Nanobody variants against baseplate assembly protein J

Target, baseplate assembly protein J (GpJ) from Gammaproteobacteria: MRPVADRLTVQSARIVDYEIDAVLYLYPTPEYEPILQDVQARLARYTAEQHRIGRDIVRSAIFAALHAPGVQRVNLKTPAKDMVLDKTQASFCTRSEVIIGGSDE

Starting nanobody binder, numbered sequentially: EVQLLESGGGEVQPGGSLRLSCAASGFTVSSYTMSWYRQAPGKQREWVSTIYRHGNIFYAESVKGRFTISRDNAKNTLYLQMSSLRAEDTAVYYCARGPDGRFILIGYGKDLVWGQGTLVTVKP

Structure prediction before any mutation:
């Protein structure tokens, strides 16, 4: 299948790597594992959907992915800034590390 | 064989300082996310601080400004410099290494590699 821009020189997208480092704080609960699984699925979906040519990586969207039901607060450090990608670039999340920092009331 | 060995615990007066060390073997500390946790008698183990592989650092709110996590890659050792110690800091402190993988979610110590712990007692 050819790209939409048939009149342009077609070439492989340049991959721009990024990582995600965050700490989550959960509401008190005896059953936190479903929350963690939900967060993992939501983050995986975001990174996969954004792994397309010209798709930006936006901190507010990462916050939204991490802020699943049961999450009280998110502290996101990486990426430190939004990443704007053009038609020659696609992002790749090389790793994500999300730590549960305990629960706040 | 992966091993973590904590040291530096002991008794200290309120307001005092201690430096905890965690000597690692079987892996390189800079290649993993490394954390400190603590467990006071009768309480759940709680997260204290984390240094991510590329150097980002997080602290629990209860220790922010008083504790400093660091690592020495040449000595393959993780540190926790504790100052302005309070009675509520009394606990067994544990060094922990994060799991392998690209998409890591660390919840309440699940899937961590743990050290044996070192006791910190803050006395009047």
């Amino acid at each position: 299948m050819r790209p939409v821009a048939d009149r342009l020189t077609v070439q492989s997208a340049r991959i721009v790597d990024y990582e995600i480092d965050a700490v989550l704080y959960l509401y008190p609960t005896p059953e936190y594992e479903p929350i963690l699984q939900d967060v993992q699925a939501r983050l995986a979906r975001y990174t996969a959907e954004q792994h397309r040519i010209g798709r930006d990586i936006v901190r507010s969207a990462i916050f939204a992915a991490l802020h699943a039901p049961g999450v009280q607060r998110v502290n996101l450090k990486t990426p430190a800034k939004d990443m704007v990608l053009d038609k020659t670039q696609a992002s790749f999340c090389t790793r994500s590390e999300v730590i549960i920092g305990g629960s706040d009331e | 064989e992966v091993q973590l060995l904590e040291s530096g615990g002991g008794e200290v007066q309120p307001g005092g300082s201690l430096r905890l060390s965690c000597a690692a073997s079987g892996f390189t500390v800079s290649s993993y996310t490394m954390s400190w946790y603590r467990q006071a008698p009768g309480k759940q183990r709680e997260w204290v601080s984390t240094i991510y592989r590329h150097g980002n650092i997080f602290y629990a709110e209860s220790v922010k400004g008083r504790f400093t996590i660091s690592r020495d890659n040449a000595k393959n050792t993780l540190y926790l410099q504790m100052s302005s110690l309070r009675a509520e800091d009394t606990a067994v402190y544990y060094c922990a290494r994060g799991p392998d993988g690209r998409f890591i979610l660390i919840g309440y110590g699940k899937d961590l590699v743990w050290g044996q712990g070192t006791l910190v007692t803050v006395k009047p």

All structures and binding effects described here are computed predictions rather than measurements.

1. The p.Ser35Thr, p.Tyr52Phe, p.Phe103Tyr variant of the binder is predicted to gain affinity. In CDR2, Phe52 still packs against target Asp21, Glu97 and Ile99 but, lacking a hydroxyl, loses hydrogen bonds to the target backbone. Binder Thr35 (CDR1) and Tyr103 (CDR3) only graze the target, so the contacts do not explain the gain. This becomes the running best.

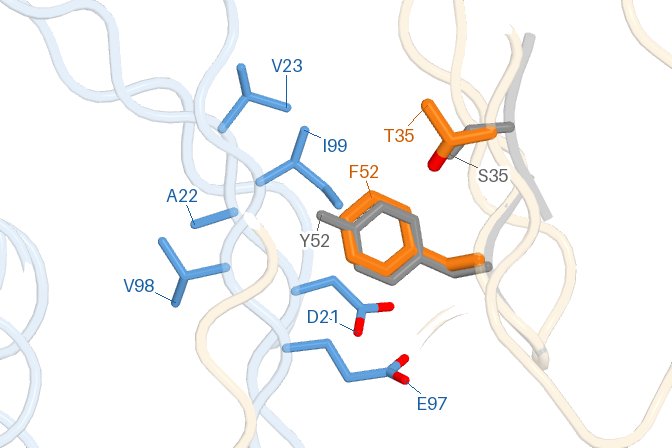
Close-up of p.Tyr52Phe and p.Ser35Thr, with old side chains gray, new ones orange, and target residues, including Asp21, Glu97 and Ile99, blue. Each close-up shows one of several predicted models, with close polar atoms joined by dashes; the text goes by what most predictions agree on, which may be fewer bonds.

2. The p.Thr33His, p.Tyr103Phe variant probably binds more strongly, as modelled. In CDR1, His33 keeps threonine's hydrogen bond to target Glu97 and adds packing against Ile99. The restored binder Phe103 settles against target Cys93, Thr94 and Arg95. Closer packing at either site may help, and both replacements enter the running best.

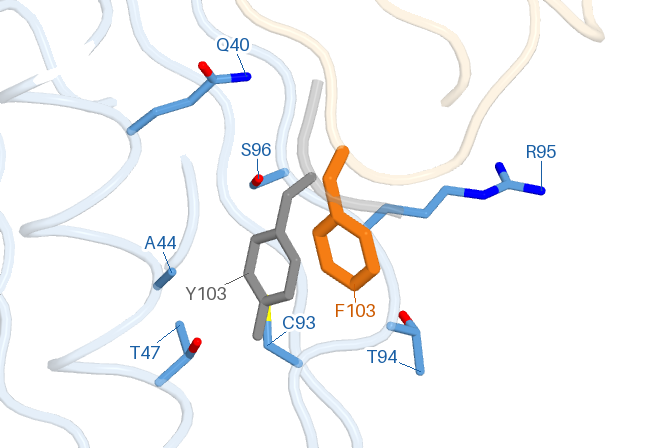
Replacement p.Tyr103Phe with target Cys93, Thr94 and Arg95.

3. Our model suggests that p.Phe52Tyr, p.Ile106Arg and p.Gly107His together greatly hinder recognition of the target. No reliable complex emerges. In the running best, Ile106 pairs its backbone with target strand residues Val98 and Ile100, and larger side chains here and at binder position 107 may disturb that pairing.

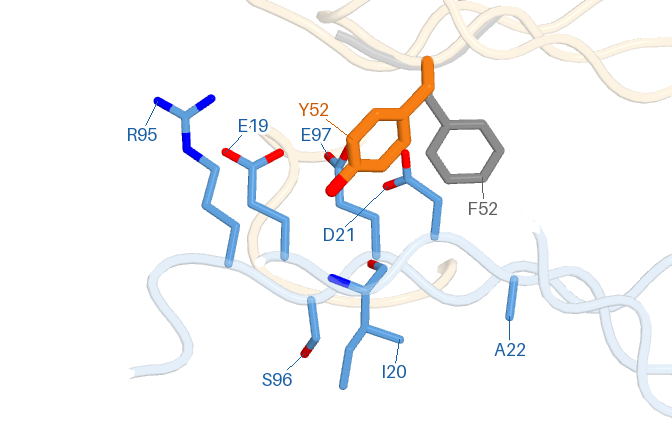
Replacement p.Phe52Tyr, laid onto the earlier pose, with target Asp21, Ala22 and Glu97.

4. Flag on p.Thr35Ser, p.Phe52Leu and p.Ile57Thr: a large predicted affinity loss. Binder Thr57 keeps the backbone hydrogen bond to target Lys77. However, binder positions 33, 35 and 52 all lose touch with target Ile99, and His33 gives up its bond to target Glu97. Uncovering that hydrophobic isoleucine may contribute.

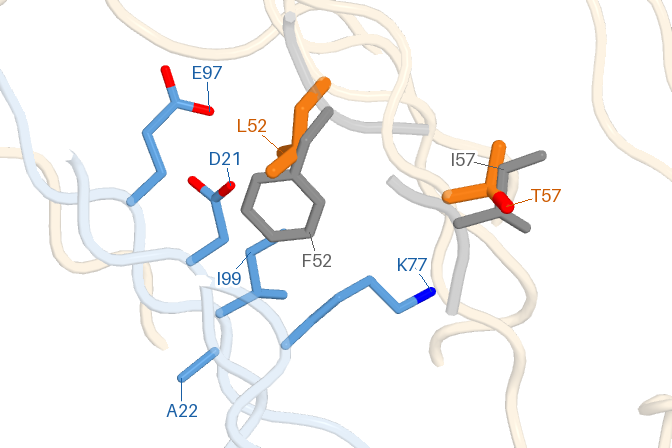
Replacements p.Phe52Leu and p.Ile57Thr with target Asp21, Lys77, Glu97 and Ile99.

5. Let's talk about p.Phe52Leu and p.Ile57Thr alone. They are predicted to hurt binding badly, leaving no dependable pose. Keeping binder Thr35 therefore does not rescue the pair. In this background, leucine may be a poor substitute for the ring lying against target Asp21, Glu97 and Ile99.

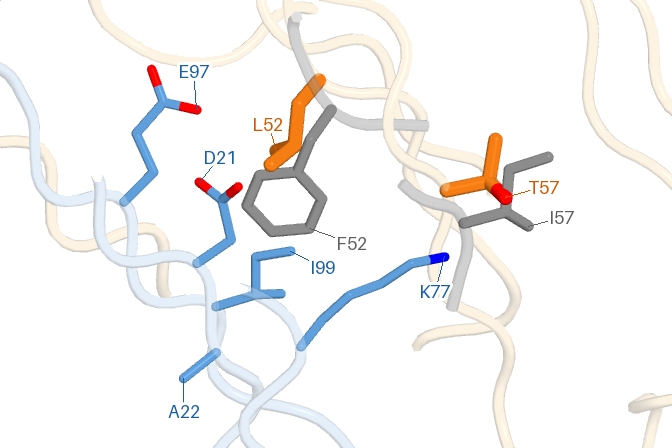
Replacements p.Phe52Leu and p.Ile57Thr with target Asp21, Ala22, Lys77 and Ile99.

6. If p.Leu105Phe and p.Tyr108Leu are introduced into the binder, binding is expected to weaken sharply. In the running best's CDR3, Leu105 sits between a target helix (Leu36, Val39, Gln40) and strand (Val98), while Tyr108 spreads over target Leu26, Tyr32 and Ile100. The variant cannot be placed confidently, perhaps because these surfaces need shape as well as hydrophobicity.

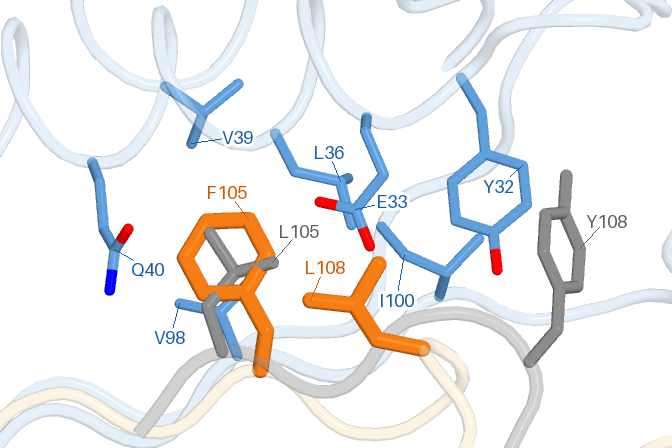
Replacements p.Tyr108Leu and p.Leu105Phe, laid onto the earlier pose, with target Tyr32, Leu36 and Ile100.

7. The p.Thr50Val, p.Phe52Asn, p.Arg102Thr variant loses much of its predicted affinity. Beforehand, binder Thr50 and Phe52 cover target Ile99, and binder Arg102 rests against target Arg95. Small, polar asparagine may suit the isoleucine poorly, but there is no trustworthy pose to check.

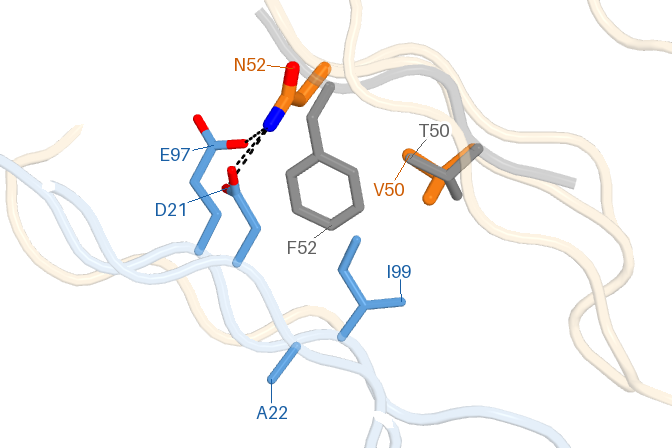
Replacements p.Phe52Asn and p.Thr50Val with target Asp21, Glu97 and Ile99.

8. The p.Thr50Ile, p.Phe58Thr, p.Ile104Leu variant probably binds far less strongly, by prediction. Its placement is uncertain. Threonine is unlikely to match the reach of binder Phe58 across target Asp21, Ala22, Val23, Asn75 and Lys77, although the other replacements, beside target Ile99 and Glu97, may also matter.

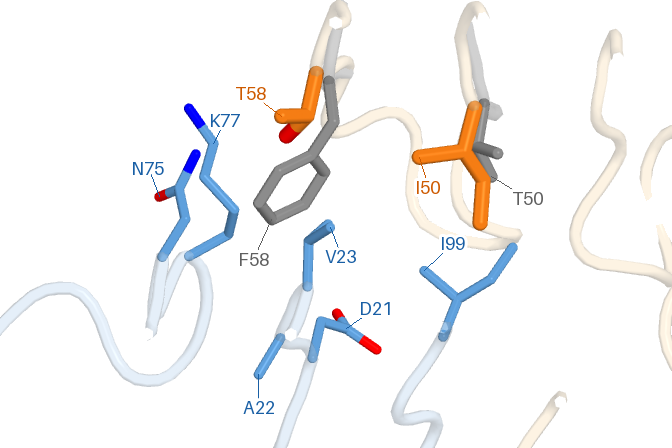
Replacements p.Phe58Thr and p.Thr50Ile with target Val23, Lys77 and Ile99.

9. Our model suggests that p.His33Asp, p.Asn56Leu and p.Phe103Trp severely hinder recognition. No convincing complex forms. Aspartate could repel target Glu97, leucine's side chain cannot reproduce asparagine's hydrogen bonds to target Asp21 and Thr78, and tryptophan may crowd the surface around target Cys93.

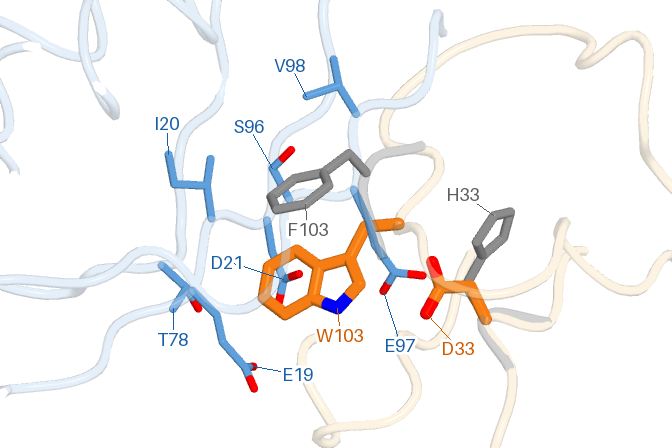
Replacements p.Phe103Trp and p.His33Asp, laid onto the earlier pose, with target Asp21, Ser96 and Glu97.

10. Flag on p.Arg53Ser, p.Arg102Leu and p.Tyr108Phe: a large computed affinity loss. Binder position 53 escapes the like charge of target Arg95 but trades its salt bridge with target Glu97 for hydrogen bonds. Binder Leu102 loses the packing against target Arg95, Phe108 that against target Leu26, and His33 that against target Ile99. These losses plausibly outweigh the relieved repulsion.

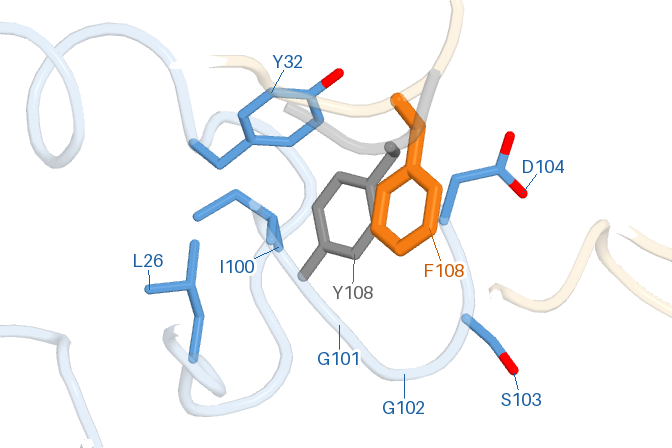
Replacement p.Tyr108Phe with target Leu26, Tyr32 and Ile100.

11. Let's talk about p.Arg53Leu, p.Phe58His and p.Tyr108Ala. They hurt predicted binding greatly, and the pose is unresolved. Likely costs are the salt bridge to target Glu97 and the broad aromatic cover over target Val23 and Tyr32.

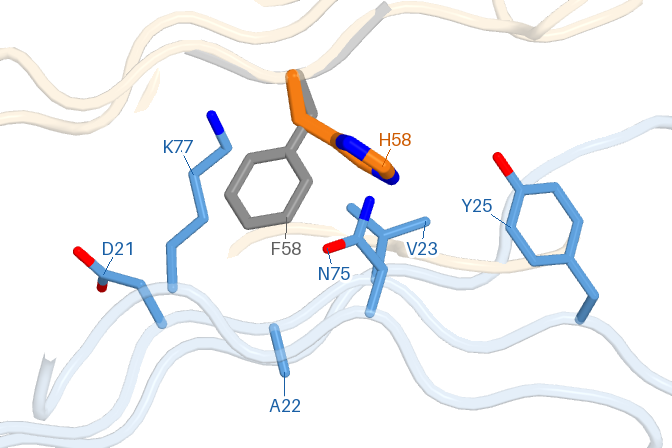
Replacement p.Phe58His, laid onto the earlier pose, with target Val23, Asn75 and Lys77.

12. If p.Ile57Leu, p.Ile104Val and p.Lys110Ser are introduced, binding is expected to weaken markedly. Binder Leu57 loses the backbone hydrogen bond to target Lys77, and Val104 stays paired with target Val98 but not Ser96. Binder Ser110 cannot keep lysine's salt bridge to target Glu33. A new bridge from binder Arg53 to target Glu19 apparently fails to compensate.

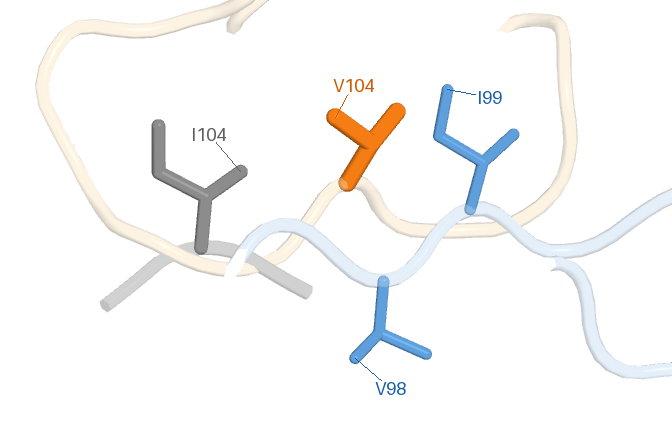
Replacement p.Ile104Val, with the old binder laid onto the new pose, beside target Val98 and Ile99.

13. The p.Arg53Glu, p.Arg102Trp, p.Tyr108Val variant of the binder is predicted to lose affinity heavily. No pose is credible. Glutamate might suit target Arg95, but it would face a like charge in target Glu97, the former salt-bridge partner. Tryptophan adds bulk beside target Ser96, while valine probably cannot span tyrosine's footprint.

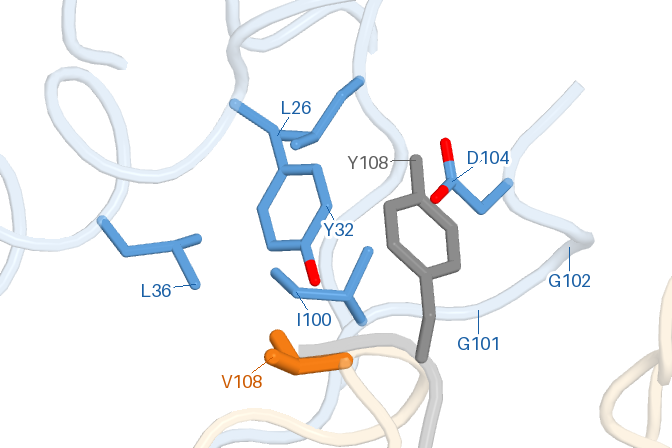
Replacement p.Tyr108Val, laid onto the earlier pose, with target Leu26, Tyr32 and Ile100.

14. The p.His33Ile, p.Phe52Leu, p.Ile57Thr variant probably binds more strongly, as modelled. Binder Ile33 packs against target Glu97 instead of hydrogen-bonding to it, and Leu52 meets target Asp21 and Glu97. Both positions leave target Ile99, which binder Trp47 now covers, while binder Arg102 gains contact with target Phe92 and Cys93. Only p.His33Ile separates this from variant 5, so it earns the credit in this background, perhaps by fitting better alongside Leu52. All three replacements enter the running best.

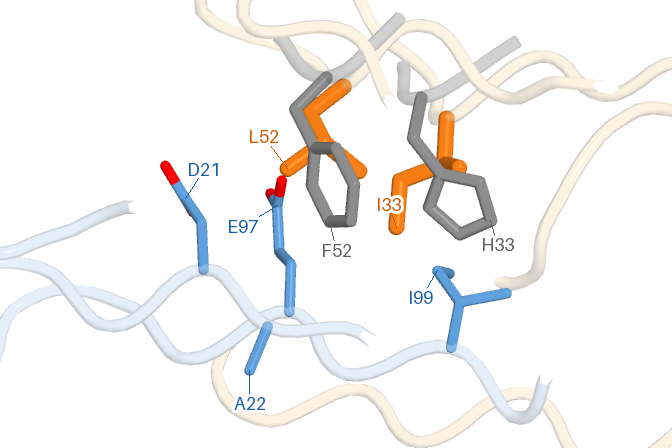
Replacements p.Phe52Leu and p.His33Ile with target Asp21, Glu97 and Ile99.

15. Our model suggests that p.Phe58His, p.Leu105Phe and p.Gly107Leu strongly hinder recognition. Binder His58 loses packing against target Asp21 and Ala22, and Leu107 merely brushes target Ile100. Binder Phe105 leaves target Leu36, Val39, Val98 and Ile100 for Gln40. The lost hydrophobic burial seems to outweigh a new salt bridge from binder Arg45 to target Asp104.

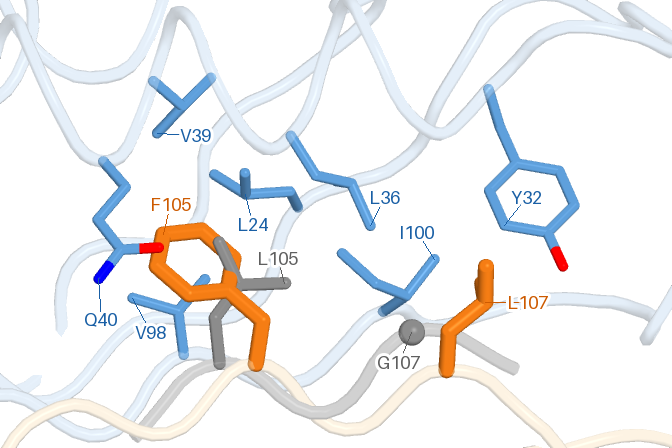
Replacements p.Leu105Phe and p.Gly107Leu with target Leu36, Gln40 and Ile100.

16. Flag on p.Leu105Met and p.Lys110Val: a predicted affinity loss. Flexible methionine keeps most of leucine's packing, exchanging target Ile100 for Gln40. Valine forfeits the salt bridge to target Glu33, a plausible cause shared with variant 12, though neither variant isolates it.

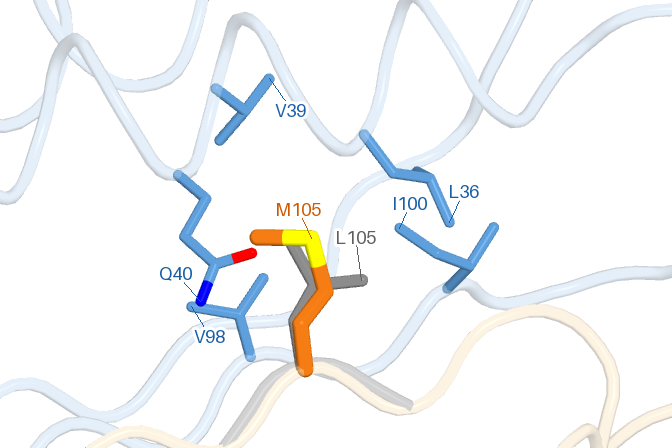
Replacement p.Leu105Met with target Leu36, Val39, Gln40 and Val98.

17. Let's talk about p.Phe103Met and p.Leu105Phe. They are computed to hurt binding. Binder Met103 exchanges target Arg95 for Ala44, and binder Phe105 shifts from target Leu36 and Ile100 toward Gln40 and Leu43. Binder Tyr108 also loses target Leu26, suggesting that CDR3 sits less snugly.

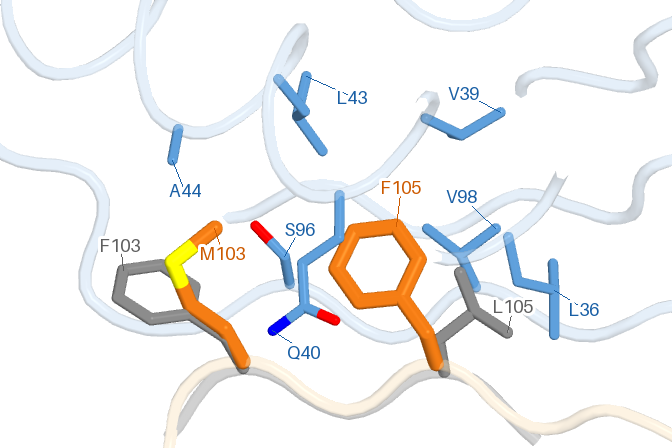
Replacements p.Leu105Phe and p.Phe103Met with target Val39, Leu43, Ala44 and Ser96.

18. If p.Leu52Tyr, p.Phe103Val and p.Gly107Lys are introduced, binding is predicted to weaken greatly. The complex is too uncertain to read. Valine removes the ring lying against target Arg95 and Ser96, lysine may crowd target Leu36 and Ile100, and tyrosine adds bulk near target Asp21.

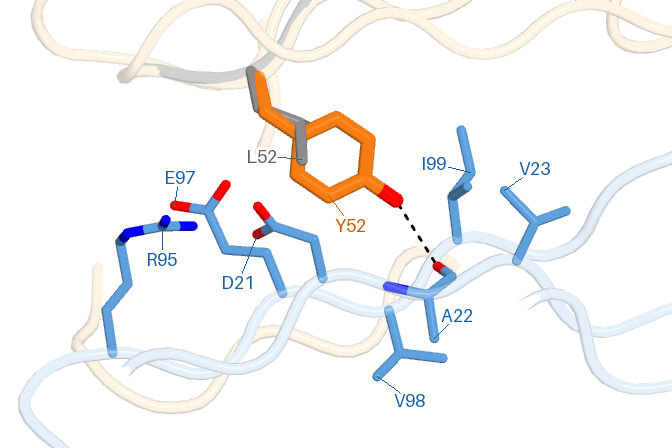
Replacement p.Leu52Tyr with target Asp21, Ala22 and Glu97.

The overall best is variant 14, predicted to bind far better than the start, from which it differs by p.Thr33Ile, p.Ser35Thr, p.Tyr52Leu and p.Ile57Thr.

Its sequence: EVQLLESGGGEVQPGGSLRLSCAASGFTVSSYIMTWYRQAPGKQREWVSTILRHGNTFYAESVKGRFTISRDNAKNTLYLQMSSLRAEDTAVYYCARGPDGRFILIGYGKDLVWGQGTLVTVKP

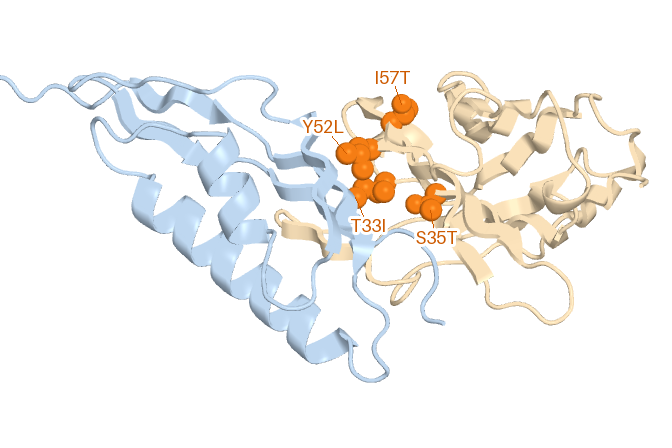
The whole final complex, with the target pale blue, the binder pale orange, and side chains that differ from the start as orange spheres.

The predictions favor a binder whose CDR3 backbone, at Arg102, Ile104 and Ile106, pairs with the target strand at Ser96, Val98 and Ile100. Around that pairing, they favor phenylalanine at binder position 103, leucine at 105 between the target's helix and strand, glycine at 107, and a broad tyrosine ring at 108. Positive side chains at binder positions 53 and 110 meet target Glu97 and Glu33, respectively.

Elsewhere, the favored binder covers target Val23 and Ile99 with aromatic Trp47 and Phe58 and compact Thr50, and offers polar His54 and Asn56 to target Glu19 and Asp21. Binder positions 33 and 52 seem best chosen together, since Leu52 with Thr57 fares well alongside Ile33 and poorly alongside His33. The predictions discourage bulk at binder positions 105 and 107, smaller side chains at 58 and 108, and loss of either salt bridge, though each warning rests on variants carrying several replacements at once.